# Reading a nanobody interface on a response regulator

The surface this nanobody covers is built from helices, a short stretch of strand and neighbouring loops, and it mixes hydrophobic side chains with charged ones. It belongs to a response regulator transcription factor from Chloroflexota, possibly just one domain of that protein.

The target sequence: MRGGDVTQVSGKEYERGIVAGQKHVLVIDDDPDFLDYVTIVLSANDYRVRTARSAGEGLEMMRQDLPDLVMLDVMISYALDGWDVSRQMQSDSRLRDIPVLIVSAIVSREDDDLLASDKGGRVDAFMSKPLEPSALLSCVAGLIRTS

The starting nanobody: QVQLVESGGGPVEAGGSLRLSCAASGRTYGINTMAWFRQAPGKEREFLSVLNWFNGRASIADSVKGRFTMSRDPAKITVYLQMNGLKPEDTAVYYCAASREFYGLGRTDPSDYGDWGQGTQVTVSS

Predicted starting complex, target first:
Amino acid sequence: MRGGDVTQVSGKEYERGIVAGQKHVLVIDDDPDFLDYVTIVLSANDYRVRTARSAGEGLEMMRQDLPDLVMLDVMISYALDGWDVSRQMQSDSRLRDIPVLIVSAIVSREDDDLLASDKGGRVDAFMSKPLEPSALLSCVAGLIRTS
Amino acid sequence: QVQLVESGGGPVEAGGSLRLSCAASGRTYGINTMAWFRQAPGKEREFLSVLNWFNGRASIADSVKGRFTMSRDPAKITVYLQMNGLKPEDTAVYYCAASREFYGLGRTDPSDYGDWGQGTQVTVSS
């Protein structure tokens, strides 16, 4: 199975291959520094990572190549676009079983209500930014393992 | 700043059943995980069950598998421990715990949980 991006080989004698059964994480967030950070951490730990900077891009990418997990910032571009992604995933038979990790730098009362109910779409875990690498890795592994 | 209140304990005869409840209140947003532990006199706290708050999936310790089950009611912000086939060895104080982190359903150490209830006594007579 080809899972996506191949890590660039820099001065090494071997090509880094795609590992059979490599897990695929799609990260949807409009903050390029956050996307870079998460990509570095997850790729170094044998995940295939793809990134999207908008809700529409993220939905298109996941329909083309189903991820094992979606990391989703609820504050994409303008208020609550992230919740719309989660709701669309819930309504699509191909996507509704993919676990969703919600991430946020700020939690509002509206986010509290959506986290506490099914009205915001599928939620499987929540993390507040900034993300510590060990906590991120543990949460991602736990969600993929229990899905 | 979250309050966990267990209820439903009490005396029960061997072979009987009890359902424990743990209601959460206060700052409950961001709770990812809820768990049940118990502590018999003179023993360490023993893990019983863990539940992912958002999706309701649960795991049960092998020592009580087949007799105990964990569930939740999101509307009441409450988790339950259904205990069937109770034995005198199940006599203990039962504790509810919560964590704002999710690391999978295999986290059985009390140190993984930051919030605890006061406990409810279960006493099983022979």

Residues are numbered sequentially along each chain, not by an antibody scheme. Every structure here, and every verdict on binding, comes from computation rather than measurement. Each substitution is made in the binder, on the best design so far.

## Phenylalanine in place of Tyr29

The binder's Tyr29, in CDR1, rests against the target's Val107 and Asp112. What should we expect from phenylalanine here?

Binding is predicted to be comparable, and tyrosine stays. Phe29 keeps those contacts and also reaches the target's Leu115 and Phe126, to no evident benefit. The ring probably matters more than the hydroxyl.

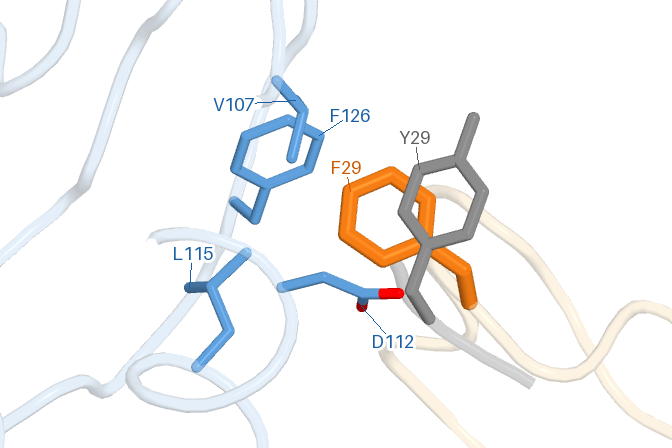
Phenylalanine in place of Tyr29 near target Val107, Asp112, Leu115 and Phe126, with the old side chain gray, the new one orange and target residues blue. The close-ups each come from a single predicted structure, whose polar contacts are dashed; the text counts only contacts that most of the models share.

## Tyrosine in place of Leu105

Leu105, in CDR3, lies against the target's Thr146. How would you describe the impact of tyrosine in its place?

Negative, the prediction says. Tyr105 still meets Thr146, but the binder's Arg57 now sits near the target's Arg122. The larger ring may shift the binder enough to bring these positive charges together.

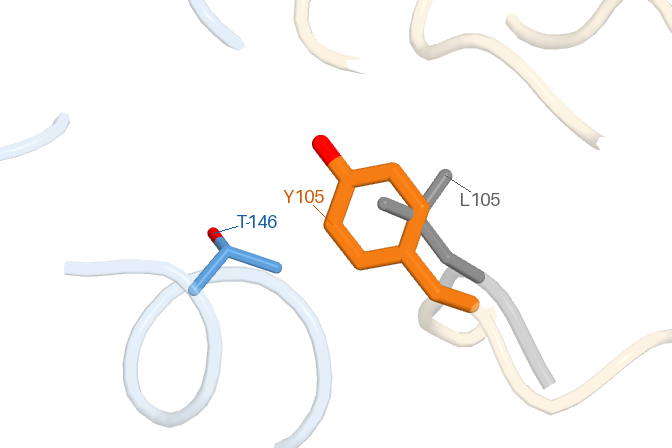
Tyrosine in place of Leu105, beside target Thr146.

## Alanine in place of Tyr103

Tyr103, in CDR3, leans on the target's Ser138, and its backbone hydrogen-bonds to the target's Arg145. True or false: with alanine here, the binder no longer binds as well?

True, it is predicted to bind less well. Ala103 moves onto the target's Leu143, while the binder's Phe102 loses its hold on Gly142 and Leu143. In this design, removing the ring seems to let the loop settle differently.

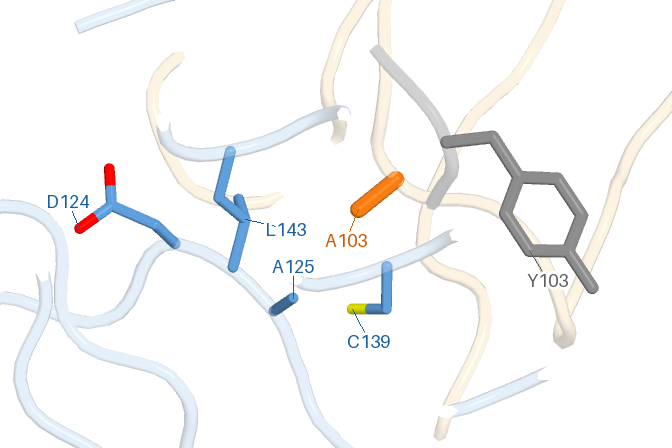
Alanine in place of Tyr103, with the old binder laid onto the new pose, near target Asp124, Ala125, Cys139 and Leu143.

## Leucine in place of Phe54

Phe54, in CDR2, nestles among the target's Leu115, Val123, Asp124, Ala125 and Phe126. What is the expected outcome with leucine?

Binding is likely impaired. Leu54 still touches Val123, Asp124 and Ala125 but falls short of Leu115 and Phe126. Being hydrophobic is apparently not enough, as this patch seems to need the reach of a ring.

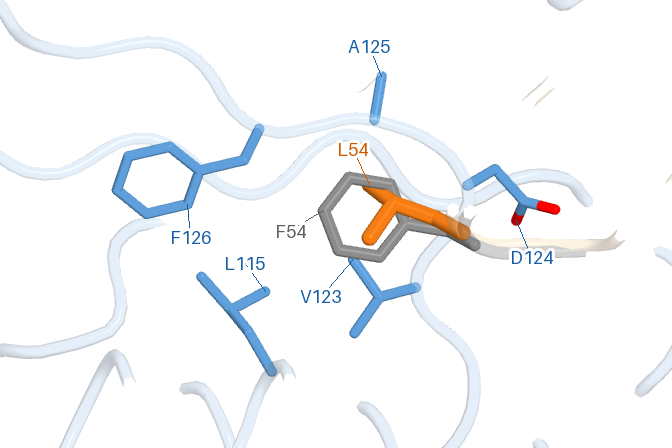
Leucine in place of Phe54, among target Leu115, Val123, Asp124, Ala125 and Phe126.

## Glutamine in place of Asn32

Asn32, in CDR1, hydrogen-bonds to the backbone of the target's Phe126. What impact would glutamine have?

A negative one on predicted binding. Gln32 makes the same bond, so the contacts alone do not explain the loss. Its extra methylene may be awkward to fit so close to the target's strand.

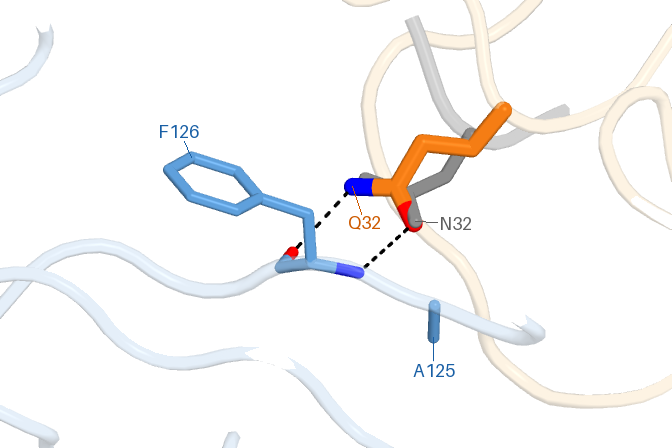
Glutamine in place of Asn32, beside target Ala125 and Phe126.

## Valine in place of Phe102

Phe102, in CDR3, covers the target's Gly142 and Leu143. True or false: valine here weakens binding?

True, according to the prediction. Val102 finds no lasting contact, and although the binder's Tyr103 picks up the target's Met127 and Cys139, that does not compensate. Glycine leaves a flat spot on a helix, which a ring can probably cover better than a short, branched side chain.

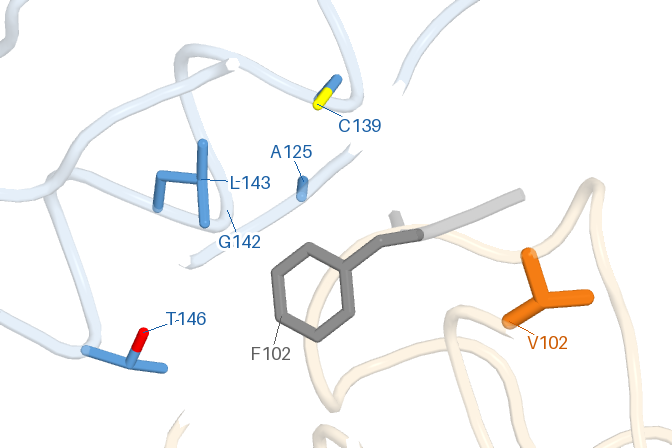
Valine in place of Phe102, near target Ala125, Cys139, Gly142, Leu143 and Thr146.

## Glutamine in place of Arg107

The binder's Arg107, in CDR3, has no steady contact with the target. What should we expect from glutamine in its place?

Predicted binding improves, and this becomes the best design so far. Gln107 makes no steady contact either, and the binder's Phe102 even loses touch with the target's Gly142, so contacts do not account for the gain. Removing a positive charge may ease the approach to a surface bearing arginines, or it may change how CDR3 sits.

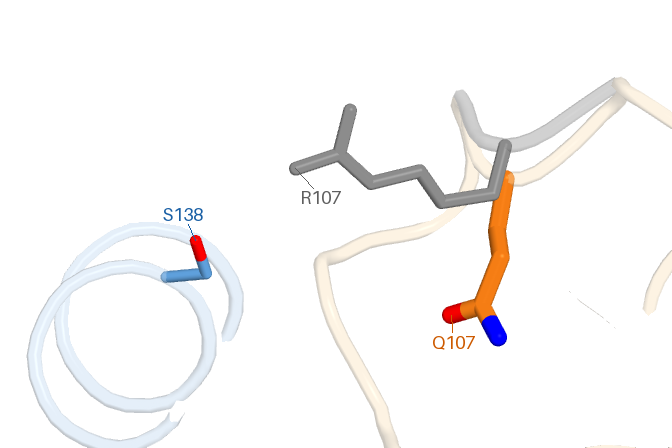
Glutamine in place of Arg107, with target Ser138.

## Alanine in place of Tyr103, alongside Gln107

In the design carrying Gln107, Tyr103 still leans on the target's Ser138 and bonds through its backbone to Arg145. How would you describe the impact of alanine now?

Positive, most likely, and Ala103 is carried forward with Gln107. The alanine only brushes the target's Ser138, Gly142 and Arg145, while the binder's Phe102 regains Gly142. The substitution that displaced Phe102 alongside Arg107 now seems to help seat it. A result in one background need not hold in another.

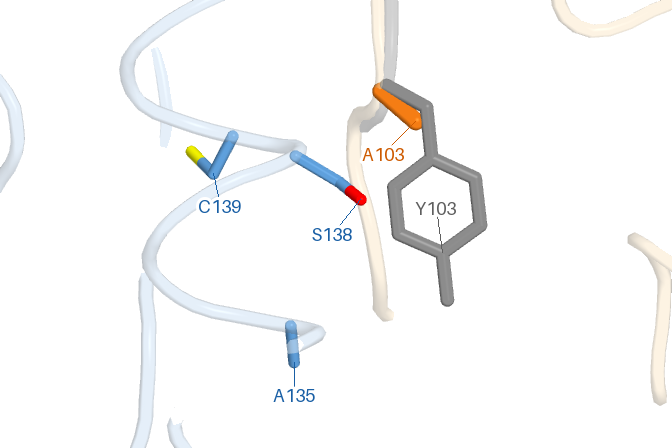
Alanine in place of Tyr103, near target Ala135, Ser138 and Cys139.

## Phenylalanine in place of Tyr29, alongside Ala103 and Gln107

Tyr29 still rests on the target's Val107 and Asp112. True or false: with phenylalanine here, this design binds less well?

False; it is predicted to bind about as well, and tyrosine is retained. Phe29 again adds the target's Leu115 and Phe126. Either ring appears to serve, and a wider footprint does not guarantee a gain.

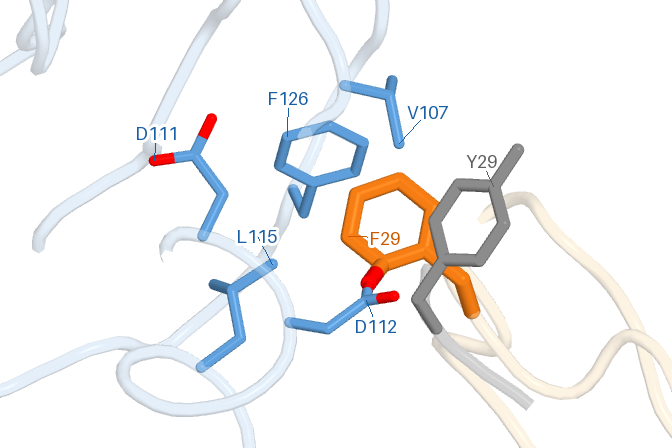
Phenylalanine in place of Tyr29, near target Val107, Asp111, Asp112, Leu115 and Phe126.

## Valine in place of Asn32

In the best design so far, Asn32 both lies against the target's Phe126 and hydrogen-bonds to its backbone. What is the expected outcome with valine?

Predicted binding is severely impaired. The binder cannot be placed on the target with confidence, so there are no new contacts to read. Valine's side chain cannot form hydrogen bonds, which plausibly costs the binder an anchor.

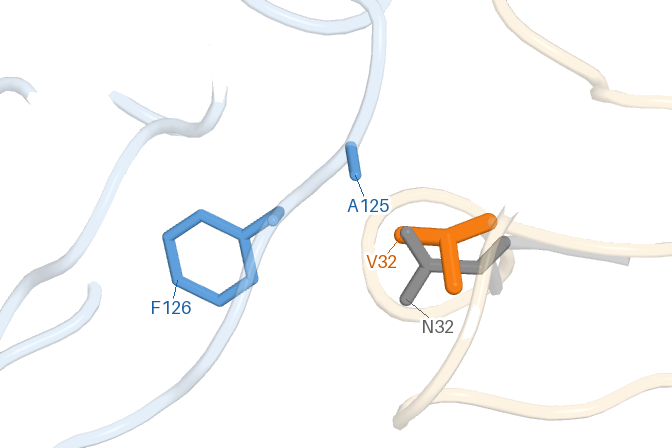
Valine in place of Asn32, with target Ala125 and Phe126.

## Asparagine in place of Leu105

Leu105 still sits against the target's Thr146. What impact would asparagine have?

Most likely a negative one. Asn105 only grazes Thr146. The binder's Phe102 gains the target's Cys139, but its Arg57 again approaches the target's Arg122. Since both a larger and a more polar replacement bring these charges together, leucine's particular fit may help hold the binder in position.

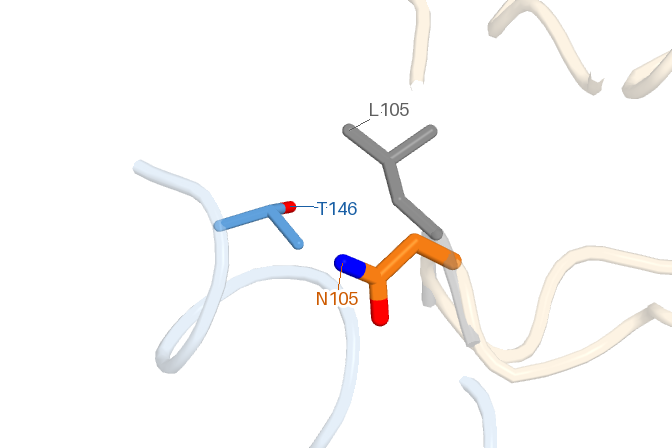
Asparagine in place of Leu105, beside target Thr146.

## Arginine in place of Leu105

True or false: if arginine replaces the leucine resting on the target's Thr146, the binder no longer binds as well?

True, weaker binding is predicted. Arg105 leaves Thr146 and makes only glancing contact with the target's Arg145, an unpromising partner for another positive charge. Elsewhere, the binder's Tyr29 gains a hydrogen bond to the backbone of the target's Ile106 and contacts with Leu115 and Phe126. The binder seems to shift without recovering what leucine provided.

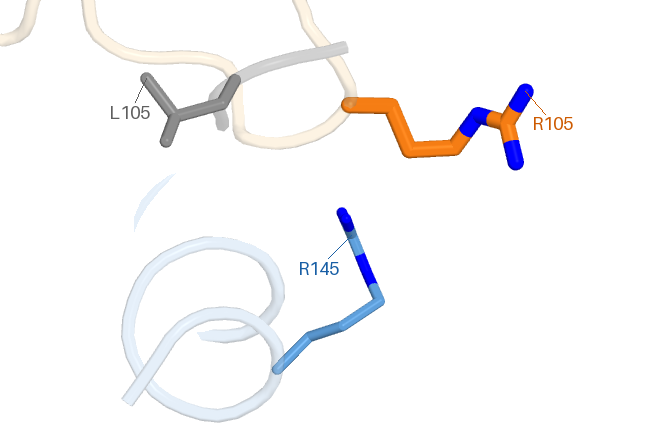
Arginine in place of Leu105, with the old binder laid onto the new pose, near target Arg145.

## Valine in place of Gly104

Gly104, in CDR3, lightly brushes the target's Gly142 and Arg145. What should we expect from valine?

Binding is predicted to be much worse. Val104 only skims the target's Ser138, Gly142 and Arg145, and the binder's Phe102 adds Ala125 and Cys139, none of which explains so large a drop. Glycine permits backbone angles that valine resists, so the loop may depend on it for its shape.

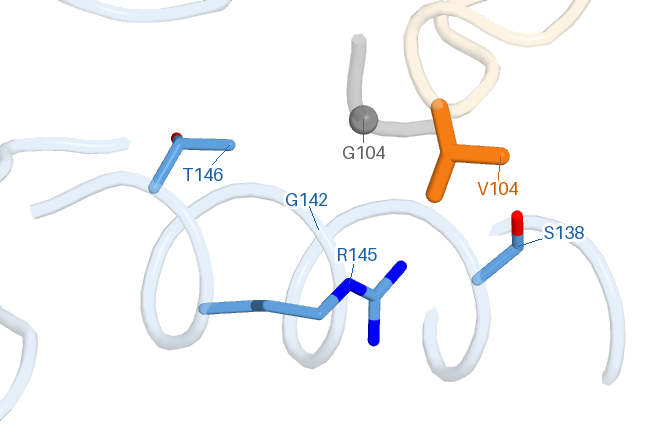
Valine in place of Gly104, near target Ser138, Gly142, Arg145 and Thr146.

## Lysine in place of Asn32

Return to Asn32, tucked against the target's Phe126 and bonded to its backbone. How would you describe the impact of lysine?

Strongly negative, by prediction, and no reliable binding arrangement emerges. Lysine can donate hydrogen bonds, but it is probably too long, and too costly to bury as a charge, to stand in for a compact amide.

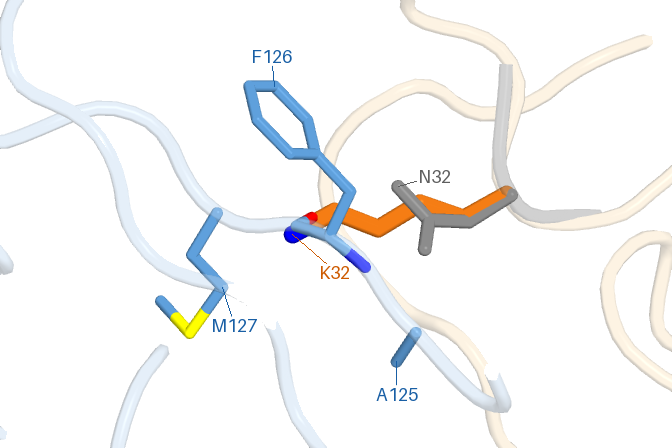
Lysine in place of Asn32, with the variant laid onto the earlier design's pose, near target Ala125, Phe126 and Met127.

## Aspartate in place of Asn32

Aspartate has nearly the shape of the asparagine that bonds to the backbone of the target's Phe126. True or false: with it at position 32, the binder binds less well?

True, and the predicted loss is large. Asp32 gives up Phe126 for a salt bridge with the target's Arg109. The binder's Tyr29 leaves the target's Val107 and Asp112 for Arg109 and Glu110, and Ala103 gains a backbone hydrogen bond to the target's Arg145. These new bonds apparently cannot replace the original fit. Taken together, the variants suggest that position 32 needs both asparagine's length and its neutral amide.

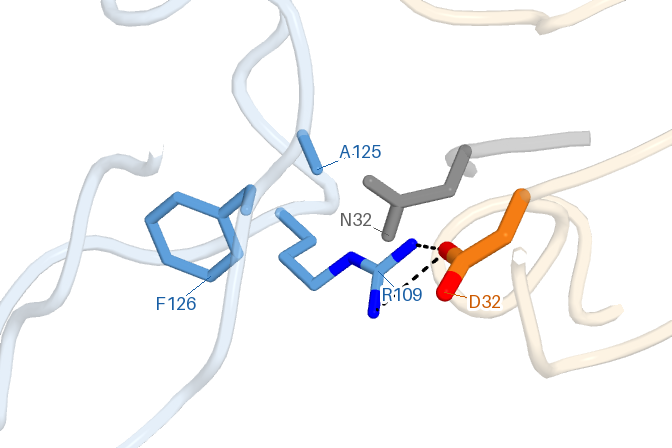
Aspartate in place of Asn32, near target Arg109, Ala125 and Phe126.

## Aspartate in place of Gly30

Gly30, in CDR1, makes only faint contact with the target's Phe126. What is the expected outcome with aspartate?

Binding is likely improved, and the substitution is kept. Asp30 lies against Phe126, and the binder's Tyr29 now reaches that residue too. No salt bridge appears, so the gain may come from filling space beside the ring or from steadying CDR1.

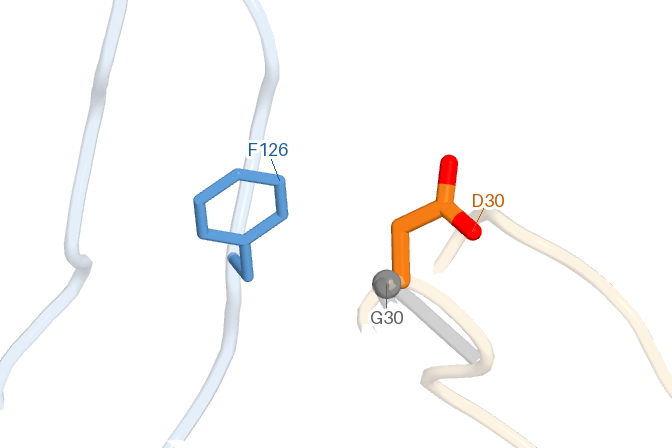
Aspartate in place of Gly30, beside target Phe126.

## What this target wants from a binder

The best design overall has aspartate in place of Gly30, alanine in place of Tyr103 and glutamine in place of Arg107. It is predicted to bind far better than the starting nanobody, and its interface is modelled with confidence.

Its sequence: QVQLVESGGGPVEAGGSLRLSCAASGRTYDINTMAWFRQAPGKEREFLSVLNWFNGRASIADSVKGRFTMSRDPAKITVYLQMNGLKPEDTAVYYCAASREFAGLGQTDPSDYGDWGQGTQVTVSS

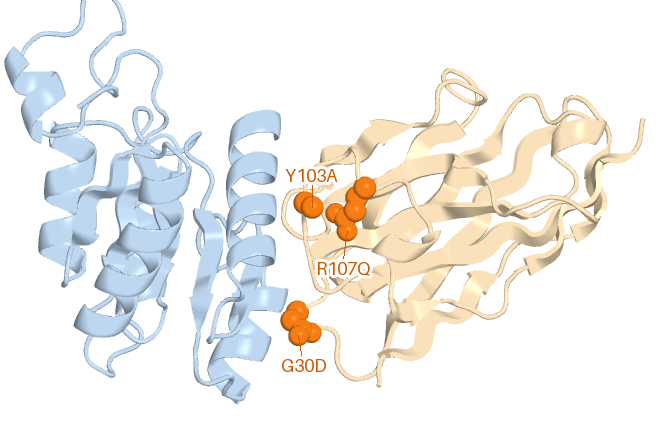
The whole final complex, with the target pale blue, the binder pale orange and the side chains that differ from the start as orange spheres.

The predictions favor aromatic rings at binder position 54, spanning the target's Leu115 and Val123 through Phe126, and at 102, over the target's Gly142 and Leu143. Either tyrosine or phenylalanine serves at 29. Around the target's Phe126, they favor aspartate at 30 and, above all, asparagine at 32 for its bond to the backbone. The binder's Asn52 and Asn55 hydrogen-bond to the target's Asp124, and its Arg57 to the backbone of Thr146, though these positions are not varied here.

In CDR3, the predictions favor glycine at 104, leucine at 105 against the target's Thr146, and glutamine over arginine at 107, with alanine at 103 helping only once that glutamine is present. They argue against shrinking the rings at 54 and 102, replacing Asn32 even with a close relative, adding bulk at 104, and putting a bulky, polar or positively charged side chain at 105.